Mutating a minibinder against a viral DUF7831 protein

An exposed leucine on one of the target's helices marks the spot where the binder's third and fourth helices come together on its surface. Around it lies a hydrophobic patch bordered by charged side chains. The target is a DUF7831 domain-containing protein from an unclassified Caudoviricetes virus, possibly just one domain of it, and the minibinder has 70 residues.

Target sequence: MPLLFRENIWRVDLQLNRNILFLFGDNEARYGLGGQARECRGEPNAVGVRTKKKPSRDNDAYWSDNKYDKYVEMIDEDFKRAFDHILAGGTVVCPMAKLGSGMSELPTRAPKLYRYIEYKISELGRLGNMIREVDTEISDRYLAQKGILKT

Starting binder sequence: MEEFLSQFKDTEDGKKLKKLGKKVKDAKSLLRLFKLAVKAYEEESPKLKDNIDVLSNVVDFMEKQEKKKQ

Here is the predicted structure of the unmutated complex.
Amino acid sequence: MPLLFRENIWRVDLQLNRNILFLFGDNEARYGLGGQARECRGEPNAVGVRTKKKPSRDNDAYWSDNKYDKYVEMIDEDFKRAFDHILAGGTVVCPMAKLGSGMSELPTRAPKLYRYIEYKISELGRLGNMIREVDTEISDRYLAQKGILKT
Amino acid sequence: MEEFLSQFKDTEDGKKLKKLGKKVKDAKSLLRLFKLAVKAYEEESPKLKDNIDVLSNVVDFMEKQEKKKQ
């Protein structure tokens, strides 16, 4: 499957699988080792999707839906690499704990942004399924050309 | 490509495929998806509308991101 979900992601998994992109929940400062960033930040195949302003529990560190359009642009920017990777036939790993559901508190503080991230993950998965179908169809035509499959 | 696109009827799905074909003709990865949607169109597959939707959403997203870089 081009989009995979894993409950446990270890830094060694990123190091051993450089051709796989690993998403993690990030902040606008791109700093800190809290939550999902602990095992991902610093690795070249880690892709941080921003869900809060900074790695702090201060009230000013959190996103809200009052700035929805601004934050959607940041989310879209961060997802671009993942979409490009899937289009090229690559694999993306997403943590089972949904992006923004932990330390960023998006379900309560910014429910519209949380739903938008769910939407982007769903789009990424649907794209991945279509890519997998293309690869299957090419394989079937090749086998039919060789006389192995009945056309 | 223009000759190929002329095959699509003036139905809702045919118009969408023609527009998508023009947008993706120079993007190899997107062209792969377009060819799958065309196959669904030719076979009258129930997957056609879903394939069009997925491709349209990806094209719109990528166009939006390219405009930001300029």
């Amino acid at each position: 499957m081009p989009l995979l979900f894993r409950e446990n992601i270890w830094r060694v998994d990123l190091q051993l699988n450089r051709n796989i992109l690993f998403l993690f929940g990030d902040n606008e400062a791109r700093y800190g080792l809290g939550g999902q960033a602990r095992e991902c930040r610093g690795e070249p195949n880690a892709v941080g999707v921003r869900t809060k302003k900074k790695p702090s529990r201060d009230n000013d560190a959190y996103w809200s839906d009052n700035k929805y359009d601004k934050y959607v642009e940041m989310i879209d920017e961060d997802f671009k690499r993942a979409f490009d990777h899937i289009l090229a036939g690559g694999t993306v790993v997403c943590p089972m704990a949904k992006l923004g559901s932990g330390m960023s508190e998006l379900p309560t503080r910014a429910p519209k942004l949380y739903r938008y991230i769910e939407y982007k993950i769903s789009e990424l998965g649907r794209l991945g399924n279509m890519i997998r179908e293309v690869d299957t169809e090419i394989s079937d035509r090749y086998l039919a050309q060789k006389g192995i499959l009945k056309t | 490509m223009e000759e190929f696109l002329s095959q699509f009827k003036d139905t809702e799905d045919g118009k969408k495929l023609k527009k998508l074909g023009k947008k993706v003709k120079d993007a190899k990865s997107l062209l792969r998806l377009f060819k799958l949607a065309v196959k669904a169109y030719e076979e009258e597959s129930p997957k056609l509308k879903d394939n069009i939707d997925v491709l349209s959403n990806v094209v719109d997203f990528m166009e939006k991101q390219e405009k930001k870089k300029q």

All structures and changes in binding here come from computation, and none from experiment. Each mutant is built on and compared with the working design, meaning the best so far. Mutations are always in the binder.

1. What does p.Ser29Met do in helix 3, where the serine rests against the target's Leu87? Prediction: The mutant is far inferior by the score. Methionine still meets Leu87, but the binder's Leu30 leaves that residue and its Leu33 leaves the target's Met130 and Ile131. Losing this hydrophobic packing may outweigh the contacts gained nearby.

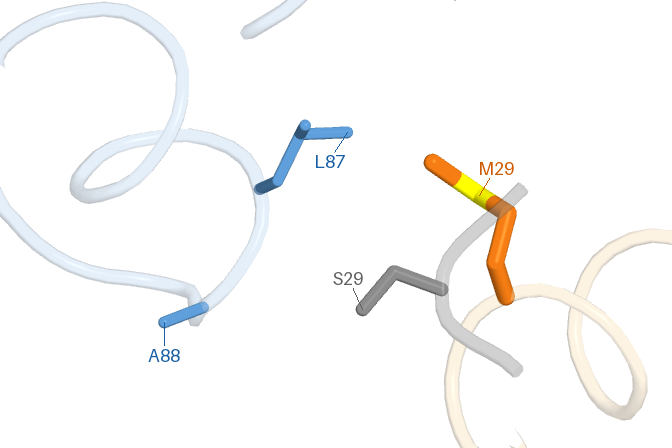
Close-up of p.Ser29Met with target Leu87 and Ala88, showing the old side chain in gray, the new one in orange and target residues in blue. In every panel, a dashed line is a polar contact in that particular model; some don't hold up in repeat predictions, and the text doesn't count them.

2. How does p.Asp50Glu fare in helix 4, where the aspartate forms a salt bridge with the target's Arg126? Prediction: It is superior by the score and joins the working design. The salt bridge remains, and glutamate's extra methylene may let the charges meet more comfortably.

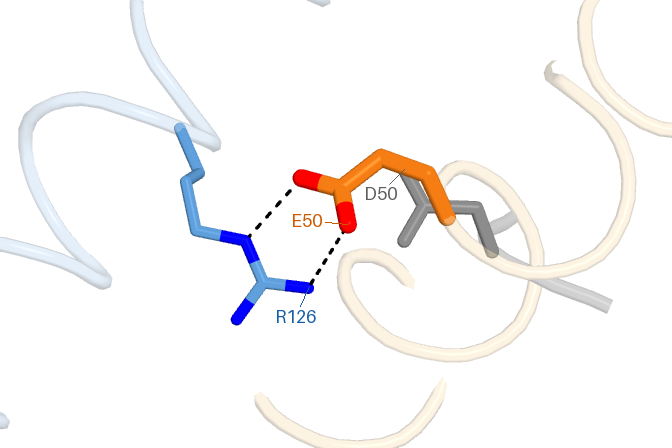
Close-up of p.Asp50Glu with target Arg126.

3. Does p.Glu44Asp matter, at a loop position with no lasting target contact? Prediction: By the score, this mutant is far inferior. Aspartate makes no steady contact either, yet the binder shifts, and its Leu33 and Leu36 come away from the target's Met130. The shorter side chain might alter the turn between helices 3 and 4, though the contacts do not reveal the cause.

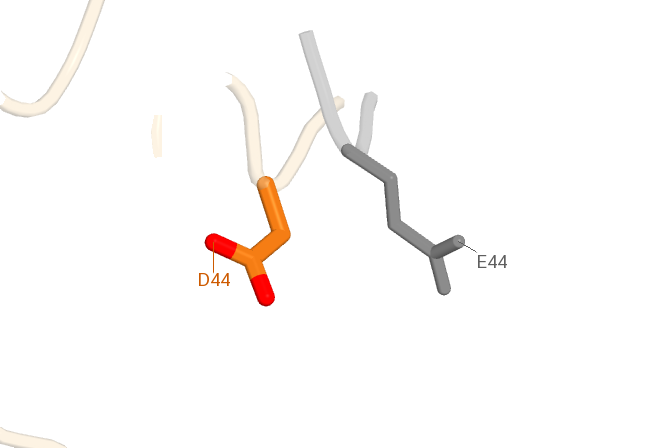
Close-up of p.Glu44Asp, with no target residue near enough to draw.

4. What follows from p.Lys35Met? In the working design, this helix 3 lysine lies against the target's Ile138, Tyr142, Leu143, Lys146 and Ile148, with its charge near that of Lys146. Prediction: The mutant is superior by the score and is carried forward. Methionine touches the same residues, and the binder's Arg32 gains a hydrogen bond to the backbone of Ile138. A neutral, flexible side chain probably suits this largely hydrophobic pocket while removing the repulsion.

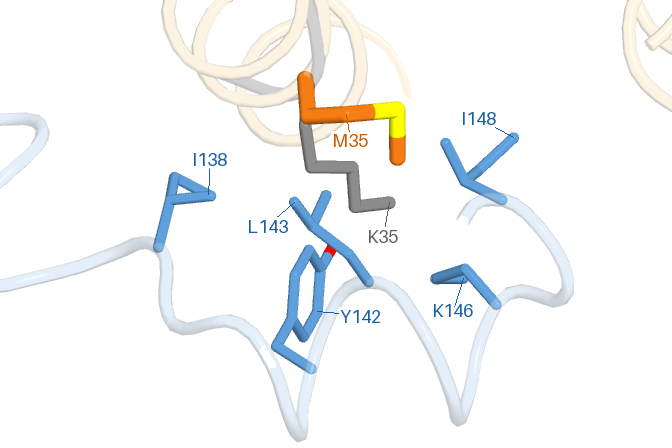
Close-up of p.Lys35Met with target Ile138, Tyr142, Leu143, Lys146 and Ile148.

5. What is the effect of p.Gln65Phe, late in helix 4, where glutamine lies against the target's Asp76 and Lys80? Prediction: The result is far inferior by the score. The ring keeps those neighbors and reaches the target's Glu77, but elsewhere the binder's Asp53 loses its salt bridge to Arg126 and its Met35 loses Ile148. A bulky nonpolar group seems ill suited to this charged surface.

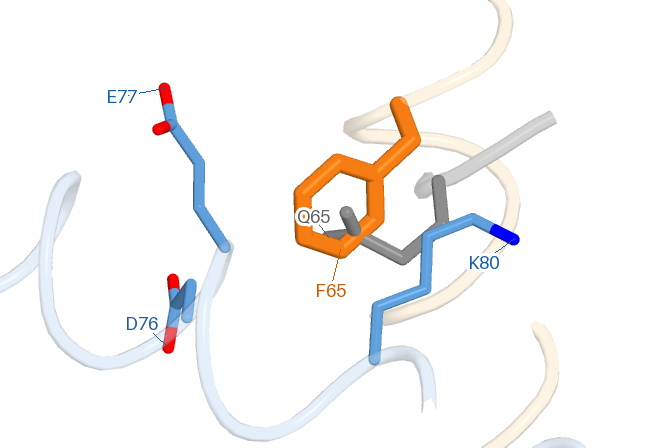
Close-up of p.Gln65Phe with target Asp76, Glu77 and Lys80.

6. How do p.Asn51Lys and p.Gln65Glu fare together? The asparagine touches the target's Met130, and the glutamine its Asp76 and Lys80. Prediction: The pair is far inferior by the score, and no reliable bound arrangement emerges. A new charge beside hydrophobic Met130 could be costly, as could an acid beside Asp76, but this mutant cannot separate the two.

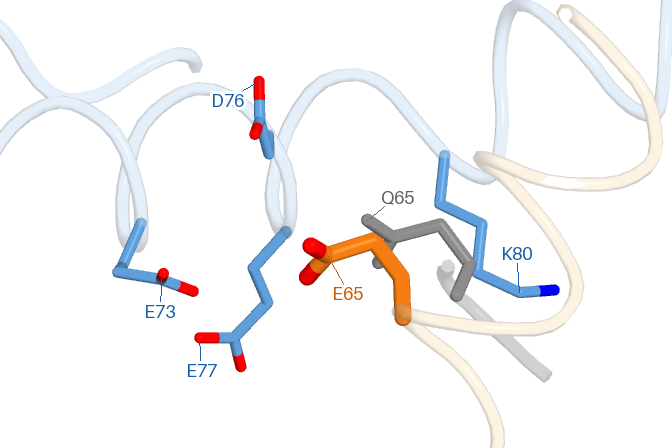
Close-up of p.Gln65Glu with target Glu73, Asp76, Glu77 and Lys80.

7. What happens with p.Met1Gln and p.Arg32Met? The binder's first residue touches the target's Ile148, while its arginine contacts Val134 and Ile138, hydrogen-bonds to the Ile138 backbone and pairs with Asp140. Prediction: By the score, the combination is far inferior. Gln1 has no steady partner, and the binder shifts so that Met32 lies on the target's Met130, Ile131 and Val134, while Leu33 loses its hold there. The loss of arginine's polar anchors may contribute, though neither mutation is tested alone.

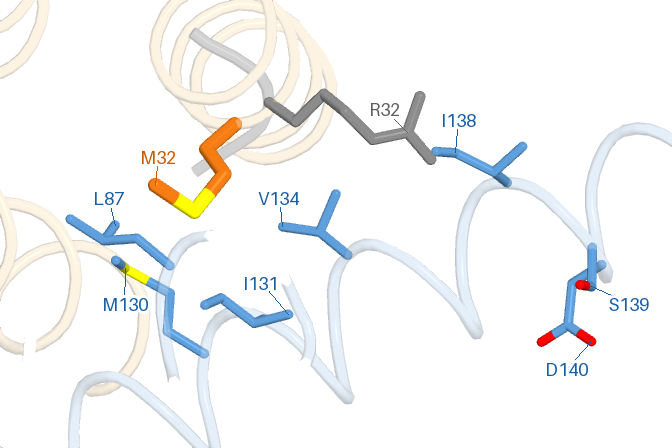
Close-up of p.Arg32Met with nearby target residues, including Met130, Ile131, Val134, Ile138 and Asp140.

8. What comes of p.Ser29Ala, given that the serine now both touches the target's Leu87 and hydrogen-bonds to its backbone? Prediction: This mutant is far inferior by the score, and its placement on the target is uncertain. Alanine lacks only the hydroxyl, which suggests that this group helps seat the start of helix 3 in the working design.

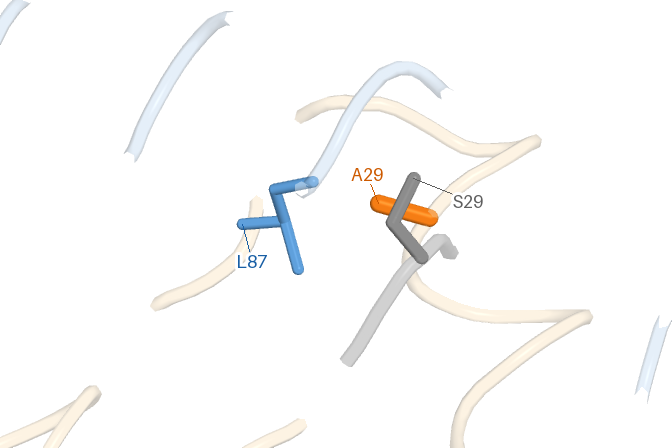
Close-up of p.Ser29Ala with target Leu87.

9. How does p.Val58Met perform in the middle of helix 4, where valine sits against the target's Leu127? Prediction: It is far inferior by the score, with no dependable model of the complex. Both side chains are hydrophobic, so shape is a plausible cause: this spot may need valine's compact, branched form.

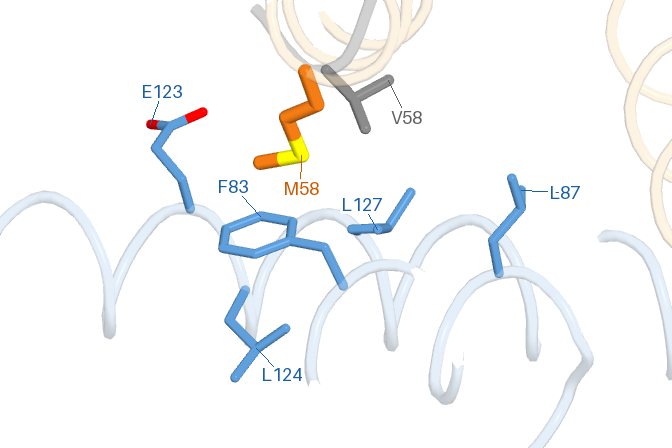
Close-up of p.Val58Met with target Phe83, Leu87, Glu123, Leu124 and Leu127.

10. What about p.Glu50Ser with p.Val58Ser, replacing the binder's partners for the target's Arg126 and Leu127, respectively? Prediction: The double mutant is far inferior by the score and finds no convincing position on the target. Serine offers neither a negative charge for the arginine nor much hydrophobic surface for the leucine. Either loss, or both, could be responsible.

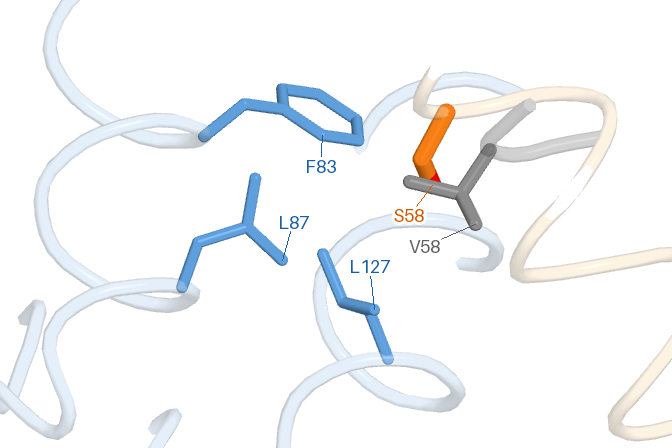
Close-up of p.Val58Ser with target Phe83, Leu87 and Leu127.

11. What results from p.Ala27Asn with p.Gln65Glu? The alanine is in a loop without steady target contact, and the glutamine lies against the target's Asp76 and Lys80. Prediction: Superior by the score, this pair becomes part of the working design. Asn27 has no steady contact, and Glu65 keeps glutamine's neighbors while bringing its charge near the target's acidic Glu73 and Asp76. These contacts do not explain the gain, and neither mutation can take sole credit. Since Glu65 is acceptable here, suspicion in mutant 6 leans toward p.Asn51Lys.

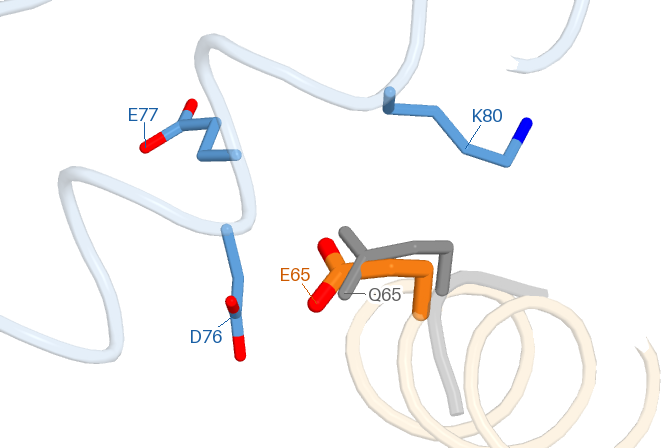
Close-up of p.Gln65Glu with target Asp76, Glu77 and Lys80.

12. How do p.Ser29Phe and p.Leu31Gln act together? The serine touches the target's Leu87 and bonds to its backbone, while the leucine touches its Ile148. Prediction: The mutant is far inferior by the score. Phe29 reaches Leu87 and Ile131 without the hydrogen bond, Gln31 has no steady partner, and the binder's Glu50 loses its salt bridge to Arg126. The cost may be spread across these losses and cannot be assigned to one mutation.

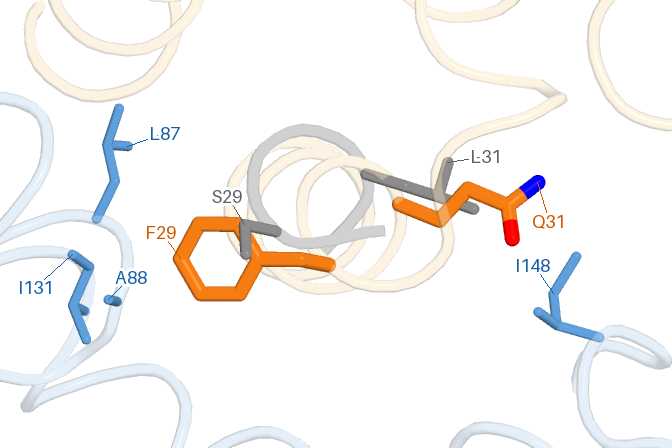
Close-up of p.Ser29Phe and p.Leu31Gln with target Leu87, Ala88, Ile131 and Ile148.

13. What does p.Leu30Met change, at another helix 3 position that leans on the target's Leu87? Prediction: The mutant is about level by the score, so the working design keeps leucine. Methionine makes the same contact, suggesting that either medium-sized hydrophobic side chain can serve here.

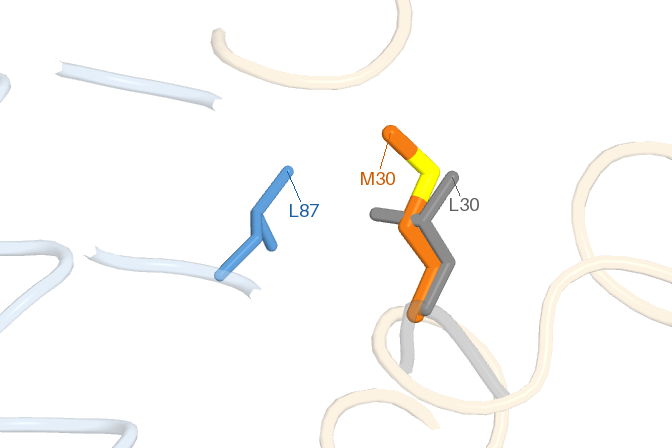
Close-up of p.Leu30Met with target Leu87.

14. How does p.Ser29Leu compare, replacing the serine that touches the target's Leu87 and bonds to its backbone? Prediction: By the score, it is inferior. Leucine keeps the packing but not the hydrogen bond, and the binder's Met62 slips away from the target's Lys80 and Asp84. The added hydrophobic surface apparently fails to make up for these losses.

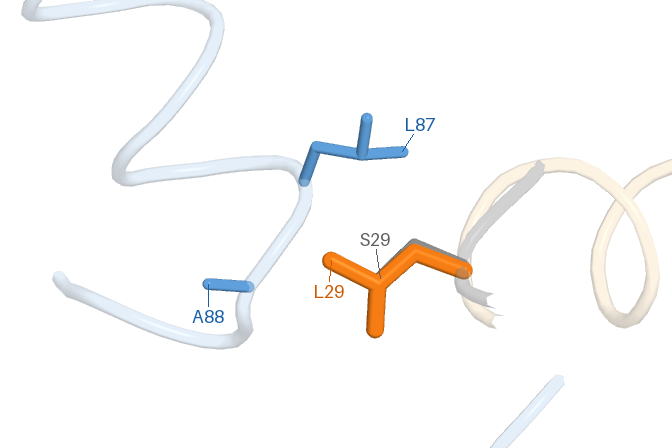
Close-up of p.Ser29Leu with target Leu87 and Ala88.

15. What is the outcome of p.Lys68Arg near the end of helix 4, where lysine forms a salt bridge with the target's Glu73? Prediction: The two designs are comparable by the score, and lysine stays. Arginine preserves the bridge and adds packing against the target's Glu73 and Glu77, while the binder's Asp53 comes near the like charge of Glu123. Either positive side chain seems adequate at this acidic edge.

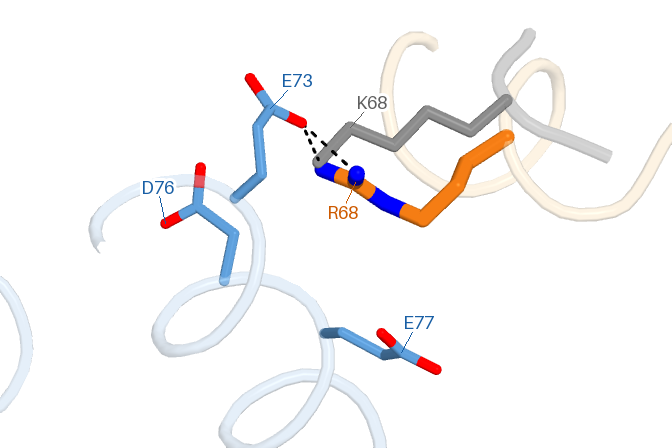
Close-up of p.Lys68Arg with target Glu73, Asp76 and Glu77.

16. What do p.Ser29Tyr and p.Val38Tyr do together? The serine touches and hydrogen-bonds to the target's Leu87, while the valine only grazes its Tyr142. Prediction: The pair is roughly equal by the score and is not adopted. Tyr29 lies against the target's Leu87 and Ala88, Tyr38 meets its Lys146, and the binder's Leu33 gains Leu127. This added packing may offset the lost hydrogen bond, although each tyrosine's share is unknown. Position 29 can therefore hold a large residue in at least one setting.

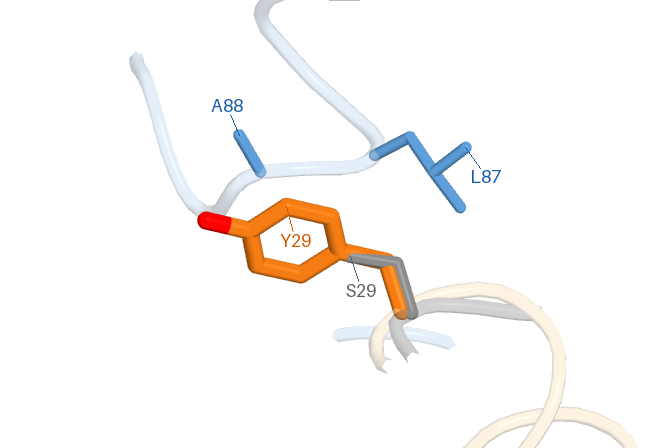
Close-up of p.Ser29Tyr with target Leu87 and Ala88.

The best design overall is mutant 11, which carries p.Ala27Asn, p.Lys35Met, p.Asp50Glu and p.Gln65Glu. It is far superior by the score to the starting binder, and its interface is modelled with confidence.

Final binder sequence: MEEFLSQFKDTEDGKKLKKLGKKVKDNKSLLRLFMLAVKAYEEESPKLKENIDVLSNVVDFMEKEEKKKQ

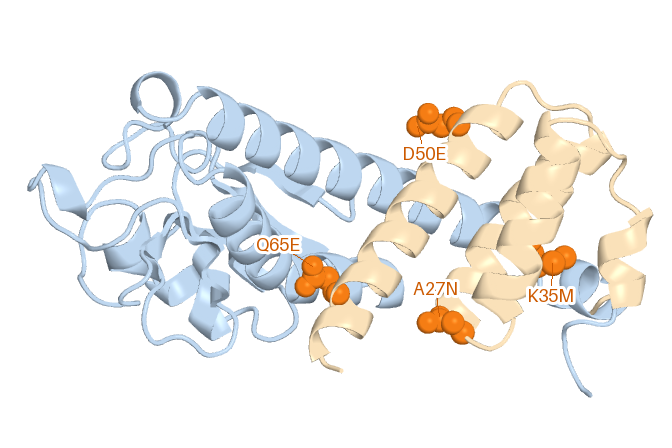
The whole final complex, with the target in pale blue, the binder in pale orange and side chains that differ from the start as orange spheres.

What does this target want from a binder? The predictions favor hydrophobic cover for its Leu87, Leu127, Met130, Ile131 and Val134, supplied by the binder's Leu30, Leu33, Leu36, Val54 and Val58. Position 30 also accepts methionine, whereas 58 does best with valine among the residues tried. The binder's Phe61 and Met62 extend the packing over the target's Phe83. At the other side, neutral Met35 is preferred to lysine against the target's Leu143, Lys146 and Ile148.

Around this core, the predictions favor acids at binder positions 50 and 53 for the target's Arg126, with glutamate ahead of aspartate at 50, and lysine or arginine at 68 for its Glu73. Serine, able to bond to the target's Leu87 backbone, is the safest choice at 29. They weigh against phenylalanine at 65, against shortening the loop residue Glu44 to aspartate and, less certainly because other mutations come with them, against lysine at 51 and methionine at 32.